# Mutating an antibody Fv against a glutamyl-tRNA reductase dimerisation domain protein

Our target is a bacterial tetrapyrrole biosynthesis glutamyl-tRNA reductase dimerisation domain-containing protein.

Target sequence: MSKLFFDQLLVLDEVEGEIKKIAKTREEKEELWGLVDEMVHHRVLGCVLDKLPRENHEEFLERFHAAPQDESLLDYLKEKIGDNIDELIRQEIGDLAFELLEDIRAEKK

Starting Fv, with heavy chain (HC) and light chain (LC) each numbered sequentially: VH: QVQLVQSGAEVKKPGASVKVSCKASGYLFTYRTINWVRQATGQGLEWMGWMVPKNGYTGYAQKFQGRVTMTRNTSISTAYMELSSLRSEDTAVYYCARRALVRSGDHYYSKLVWGQGTTVTVSS VL: QSVLTQPPSVSAAPGQKVTISCSGSSSNIGSNGVYWYQQLPGTAPKLLIYSNSNRPSGIPDRFSGSKSGTSATLGITGLQTGDEADYYCGTSGGYYRSNFVFGGGTKLTVL

Folding the sequences together gives this model.
Amino acid sequence: MSKLFFDQLLVLDEVEGEIKKIAKTREEKEELWGLVDEMVHHRVLGCVLDKLPRENHEEFLERFHAAPQDESLLDYLKEKIGDNIDELIRQEIGDLAFELLEDIRAEKK
Amino acid sequence: QVQLVQSGAEVKKPGASVKVSCKASGYLFTYRTINWVRQATGQGLEWMGWMVPKNGYTGYAQKFQGRVTMTRNTSISTAYMELSSLRSEDTAVYYCARRALVRSGDHYYSKLVWGQGTTVTVSS
Amino acid sequence: QSVLTQPPSVSAAPGQKVTISCSGSSSNIGSNGVYWYQQLPGTAPKLLIYSNSNRPSGIPDRFSGSKSGTSATLGITGLQTGDEADYYCGTSGGYYRSNFVFGGGTKLTVL
């Protein structure tokens, strides 16, 4: 699958462990990872755009859409937001991991 | 159980705006993206965009850029879709929807959970 | 214009088999699981098939799905008058791409 510029910040080991336990086929595993991809994409980009000055949004989004895997995007964000953007992204990923694990627990019942 | 309950039918004139609401229950509203999809009479489903309740971030289909605004009020677990500069071709049923993780026997997958739909009629 | 192409209509007699095709590209059907929805008049779409070929609980086995390359097919055997509806293919948001893509729909008439 395509890499995103922030993939090195992803800590999803517990989510992966739960998906491996509950997915019975390759197709089911891919479906559950589709849900994770939705969460990661929307939540991380929302977090970034919330902090990024508005005048920088158009350039960032153009670069992201052209090459979402380009790790220089993270350097750009550090320049425009500050070096703590890594921590903010890690925190957002922790939140979404918790939320997904809660959903899995609710469905297991 | 997860439910999405939408506001009632609307009749509008060309050039007006409409704002459809979608109240969520049965889950923590900020946990999942809300999608908006419409269907004109005799036509297919047309995805309009998504909105992330936690931070308000949106992604709109290009066709609707400049005319659609998707928002939320997290204190009442409600999402909104507003479409402006209405035309007769905007006559449609408008749905909100979210992905839900579901269990079917021993299997898990995700599916869209849909609101009941809101009919918007644009006529002169 | 729909991103996924379906025939606008199909028809068959009760008891017969019908198939509904759905054509896309490597970036949607080729890379993502295919869903099929049934929509009865005045109702929200109902999921029939997820992940190309799987049925949720409660969907009878006369509904089947398959995918080959960038094309998907919904099959309905033992056709009943209650199957008269609109049928849509779609893909869930792909890996790192969360937009939904739908077909234009196929009206099934049971004659």

Every structure and outcome here is a computed prediction, and none is a laboratory measurement.

## Step 1: HC V52D

We alter the binder by HC V52D, and its predicted grip on the target loosens. In CDR-H2, the valine rests against target H42. With aspartate there, the complex cannot be modelled reliably, so we have no new contacts to inspect. We can only infer that a charged group is unwelcome where a small nonpolar one fits. The starting design remains our baseline, the best so far.

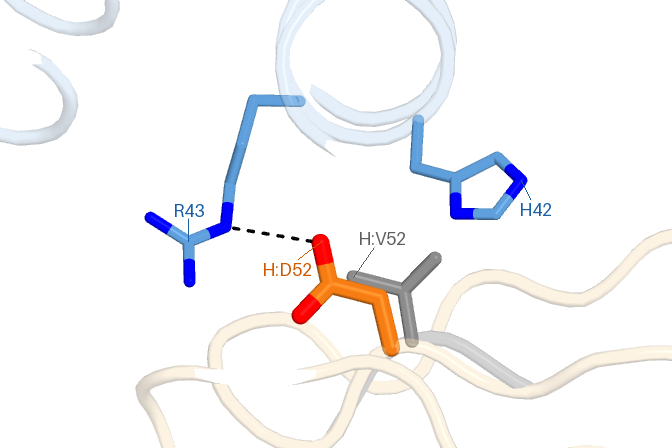
HC V52D beside target H42 and R43, with the old side chain gray, the new one orange and target residues blue. The close-ups each come from a single predicted structure, whose polar contacts are dashed; the discussion ignores those that don't recur across predictions.

## Step 2: HC D106S

HC D106S yields a binder predicted to grip about as firmly as the baseline. This CDR-H3 position only grazes target I22 and K24, whether it holds aspartate or serine, so its charge probably matters little. Hydrogen bonds appear elsewhere, from HC R103 to the backbone of target K109 and from LC S98 to target H42, without evident benefit. We keep the aspartate.

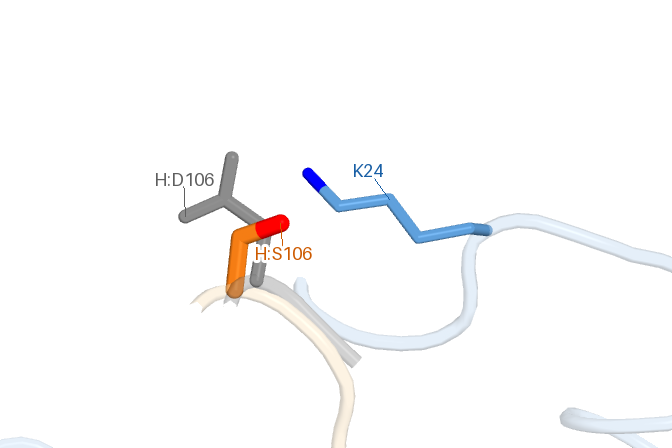
HC D106S near target K24.

## Step 3: HC R99F

For the HC R99F variant, we'd expect binding to be far weaker than the baseline's. This CDR-H3 arginine forms salt bridges with target E31 and E38, hydrogen-bonds to the backbone of G34, and lies against L35 and E38. The phenylalanine variant gives no trustworthy arrangement of the complex. Presumably an uncharged ring leaves those acidic side chains without a partner. The arginine stays.

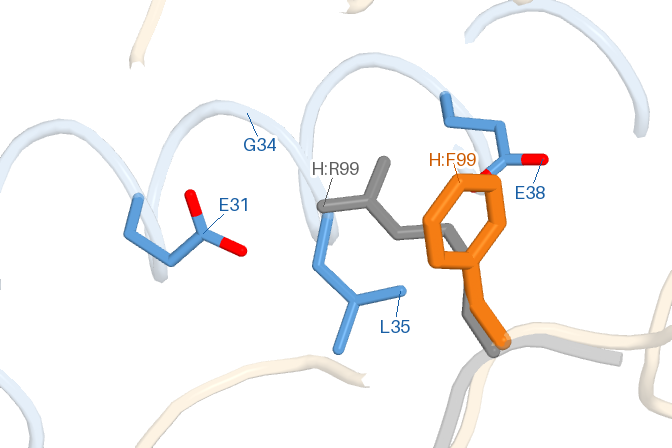
HC R99F among target E31, G34, L35 and E38.

## Step 4: HC Y31T

When HC Y31T is introduced, the modelled complex is much tighter. Yet tyrosine and threonine both touch target E99 from this CDR-H1 position. The only added contact is the hydrogen bond between LC S98 and target H42, which also appears in step 2 without helping. A compact side chain may simply fit better, but the contacts don't explain so large a gain. We carry this mutation into the baseline.

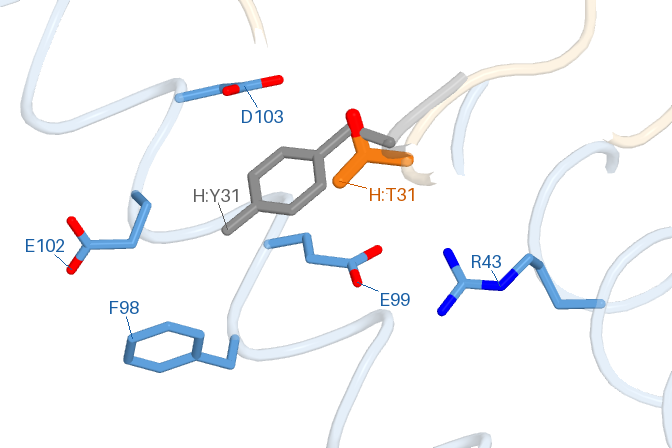
HC Y31T with target R43, F98, E99, E102 and D103.

## Step 5: HC S110T

The prediction suggests that the HC S110T variant binds more strongly than the baseline. The serine, in CDR-H3, already touches target E31 and hydrogen-bonds to it. Threonine preserves that, adds a bond from its own backbone to E31, and reaches target L35. HC R103 also settles against target K108. The likely lesson is that an added methyl group can find a nonpolar neighbour while the hydroxyl keeps working. This becomes the baseline.

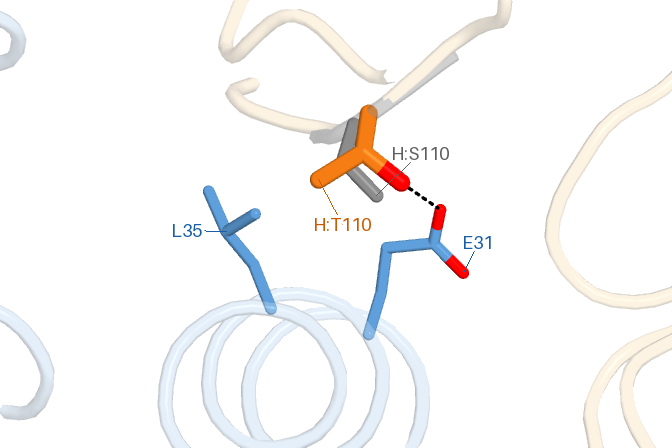
HC S110T next to target E31 and L35.

## Step 6: HC Y108L

We evaluate HC Y108L for its effect on binding, and the computed call is strongly unfavorable. The CDR-H3 tyrosine spans target I22, L32 and E107. Leucine holds the hydrophobic pair but falls short of E107. Nearby, HC R103 loses its packing and backbone hydrogen bond with that same glutamate, and HC L101 parts from target L35. The long aromatic side chain seems to brace the surrounding loop. We retain it.

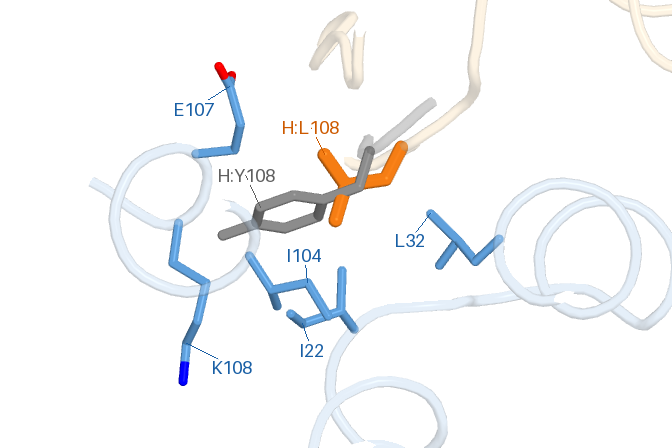
HC Y108L amid target I22, L32, I104, E107 and K108.

## Step 7: HC R32L

The binder is altered by HC R32L, and its modelled grip loosens sharply. From CDR-H1, arginine leans on target M39 and forms a salt bridge with D103. Leucine keeps M39 and adds target L35, but cannot make the bridge. Elsewhere, HC L28 gains target E99 and HC T31 gains M39, while HC K54 loses packing with target E92 and HC L101 with L35. The new packing apparently cannot replace the charge pair, so the baseline stands.

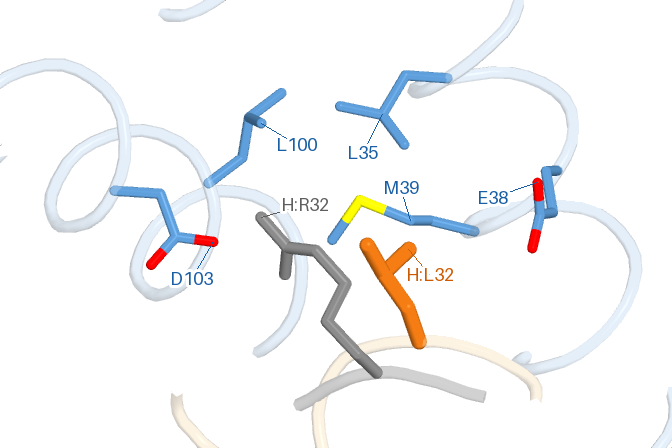
HC R32L with target L35, E38, M39, L100 and D103.

## Step 8: HC N55H

HC N55H yields a binder expected to grip more firmly than the baseline. Asparagine at this CDR-H2 position touches only target G46. Histidine lies along target R43, G46, C47 and D50, and hydrogen-bonds to D50 and E92, although neighbouring HC K54 stops resting on R43. The ring probably suits this spot because it offers both a flat face for the helix and nitrogens for the acidic groups. We adopt the mutation.

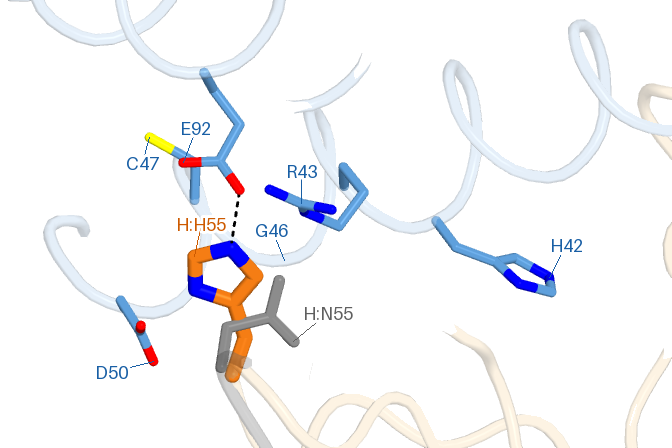
HC N55H alongside target H42, R43, G46, C47, D50 and E92.

## Step 9: LC Y96F

For the LC Y96F variant, we'd expect binding on par with the baseline's. The CDR-L3 tyrosine contacts target M1, L4 and H41. Without its hydroxyl, the ring keeps H41 and trades the target's N-terminal residues for F64. That looks like an even exchange, suggesting that the hydroxyl is dispensable. We stay with tyrosine.

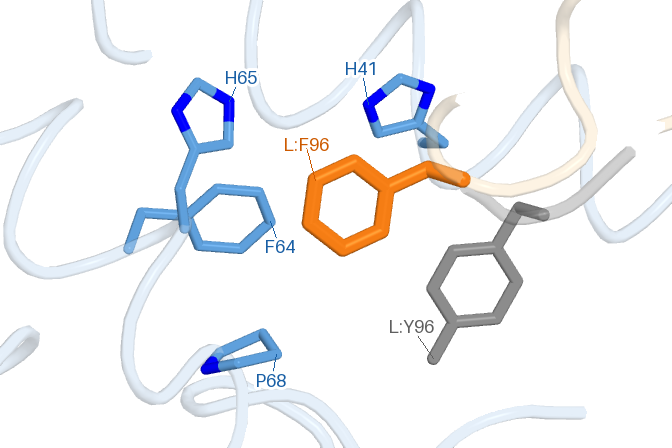
LC Y96F near target H41, F64, H65 and P68, with the old binder overlaid on the new pose.

## Step 10: HC V52L

When HC V52L is introduced, the predicted complex is weaker. Leucine keeps valine's contact with target H42 and extends to R43, while HC T31 gains contact with R43 and a hydrogen bond to target E99. But look at the CDR-H2 neighbours. HC K54 loses its salt bridge to target D95 and its packing against E92, and HC H55 comes away from R43. Taken with the aspartate result, this suggests that the position needs something both small and nonpolar. Valine stays.

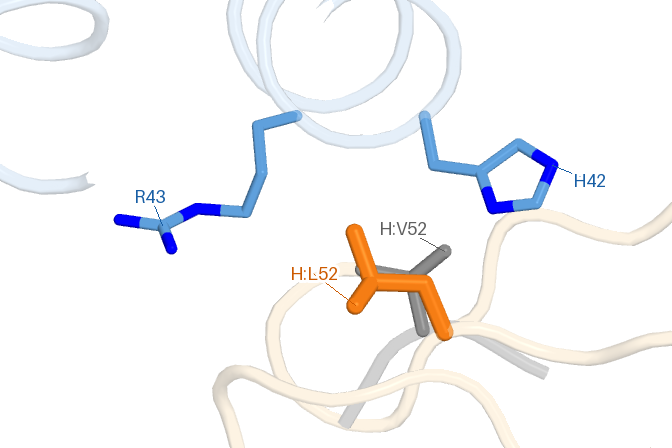
HC V52L beside target H42 and R43.

## Step 11: LC Y95W

It seems from the prediction that the LC Y95W variant binds about as strongly as the baseline. Tyrosine in this CDR-L3 position rests on target H65, whereas tryptophan merely brushes target S2, D37 and H41. HC H55 also loses contact with target R43 and D50, including its hydrogen bond to the latter. The contacts don't tell us why those losses cost so little. We leave the mutation behind.

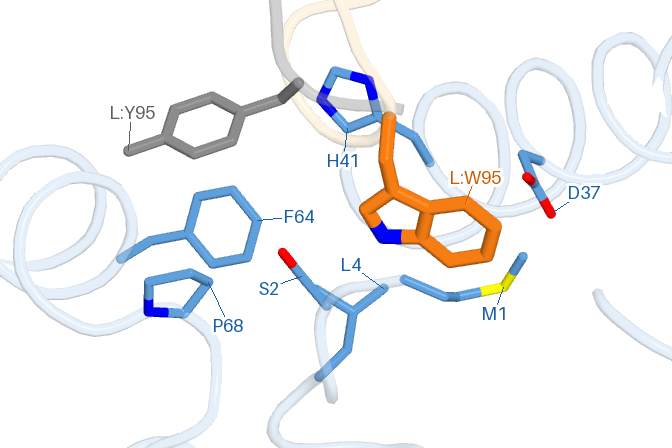
LC Y95W with target M1, S2, L4, D37, H41, F64 and P68.

## Step 12: HC W50V

We assess HC W50V, and the predicted effect on binding is unfavorable. Both side chains touch target H42 from CDR-H2. With valine, however, HC T33 loses its hydrogen bond to H42 and HC R32 leaves target M39. A salt bridge gained between HC R99 and target E31 does not make up the difference. The broad tryptophan ring may hold the site around H42 in shape. The baseline is unchanged.

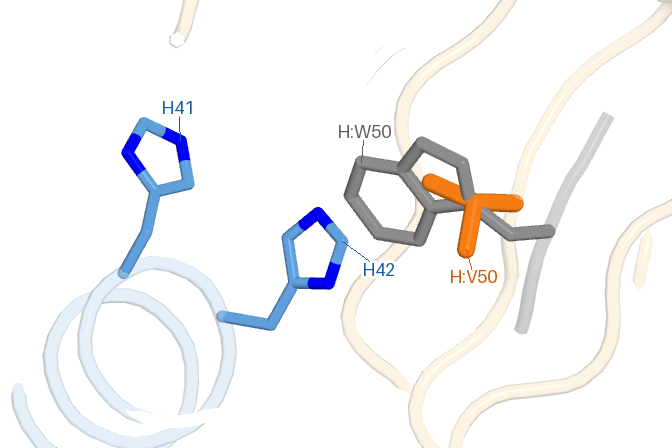
HC W50V next to target H41 and H42.

## Step 13: LC Y96M

We alter the binder by LC Y96M, and its computed grip stays much as it is. Like tyrosine, methionine reaches target L4 and H41, though it touches S2 in place of M1. HC Y57 gains a hydrogen bond to target H41. Together with phenylalanine, this suggests that several sizeable, mostly nonpolar side chains will serve, aromatic or otherwise. Tyrosine remains in place.

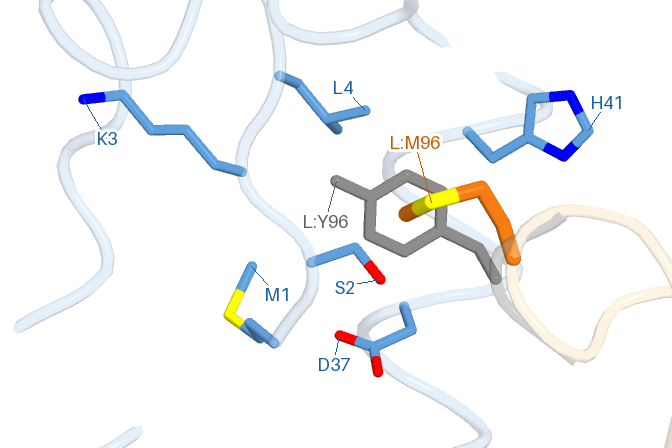
LC Y96M among target M1, S2, K3, L4, D37 and H41.

## Step 14: LC S98T

LC S98T yields a binder modelled to hold on about as firmly as the baseline. The CDR-L3 serine sits against target H42, and threonine adds H41, while HC H55 loses its packing against target D50. This is the same substitution as in step 5, but here the methyl meets histidines instead of a leucine, which may be why it earns nothing. We keep serine.

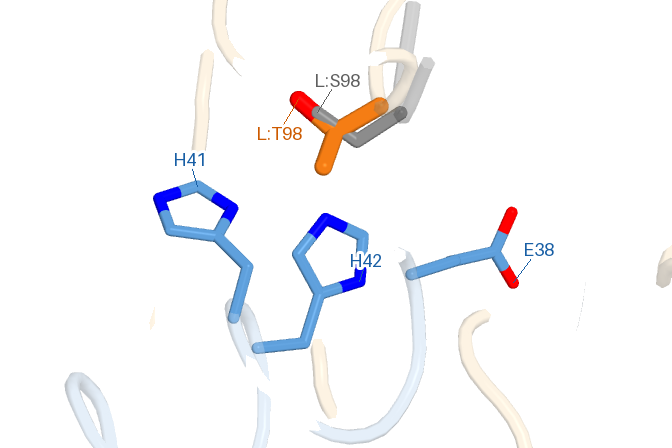
LC S98T near target E38, H41 and H42.

## Step 15: LC S98Y

With LC S98Y, we'd expect binding roughly level with the baseline's. Where serine touches only target H42, tyrosine spreads over D37, E38, H41 and H42 and hydrogen-bonds to D37. So a wider footprint need not improve a design. Perhaps displacing water from these polar residues costs as much as the new contacts return. We don't carry it forward.

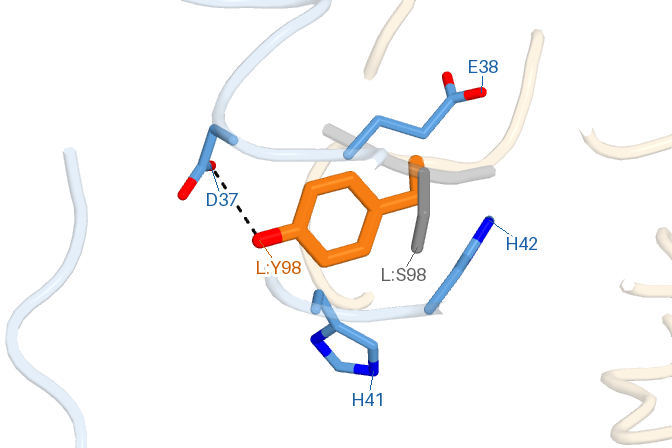
LC S98Y with target D37, E38, H41 and H42.

## Step 16: LC Y95S

As modelled, the LC Y95S variant seems to bind about as strongly as the baseline. Tyrosine's contact with target H65 disappears, and serine only skims target S2 and H41. Since both a larger and a smaller residue give up H65 without a clear penalty, that contact probably contributes little. The baseline holds.

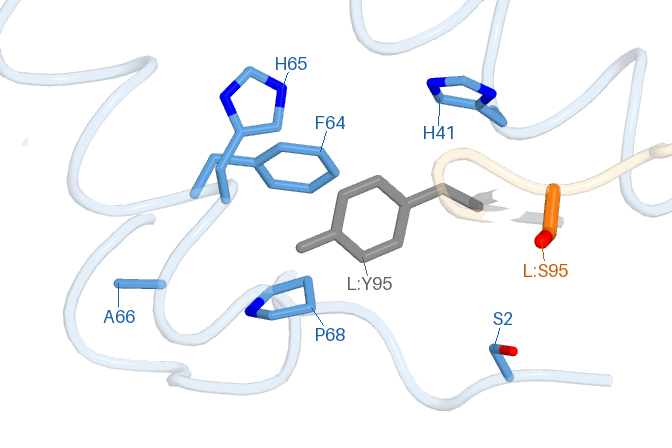
LC Y95S near target S2, H41, F64, H65, A66 and P68.

## HC Y31T/N55H/S110T

Our best design carries HC Y31T/N55H/S110T and the original light chain. It is predicted to bind far better than the starting Fv, and its interface is modelled with confidence.

Its sequence: VH: QVQLVQSGAEVKKPGASVKVSCKASGYLFTTRTINWVRQATGQGLEWMGWMVPKHGYTGYAQKFQGRVTMTRNTSISTAYMELSSLRSEDTAVYYCARRALVRSGDHYYTKLVWGQGTTVTVSS VL: QSVLTQPPSVSAAPGQKVTISCSGSSSNIGSNGVYWYQQLPGTAPKLLIYSNSNRPSGIPDRFSGSKSGTSATLGITGLQTGDEADYYCGTSGGYYRSNFVFGGGTKLTVL

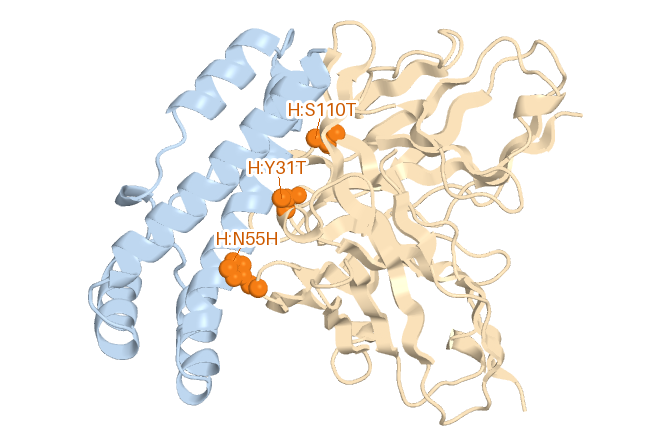
The whole final complex, with the target pale blue, the binder pale orange and the HC Y31T/N55H/S110T side chains as orange spheres.

So what does this target want? The predictions favor a heavy chain that meets its acidic helices with positive charge: HC R99 facing target E38, and HC R32 facing target D103. They also favor large aromatics, with HC Y108 spanning target I22, L32 and E107, and HC W50 against target H42, beside a small, nonpolar HC V52.

Around those anchors, they favor well-fitted polar residues. Compact HC T31, next to target E99, brings the largest gain, for reasons that remain unclear. HC T110 offers a hydrogen bond to target E31 and nonpolar surface to L35, and HC H55 links target D50 and E92.

They argue against swapping either arginine for a hydrophobic residue, shrinking those aromatics, or adding negative charge or bulk at HC 52. LC 95, 96 and 98, like HC 106, tolerate every mutation tried and reward none, so the predictions favor attending first to charge and fit at the heavy chain's close contacts.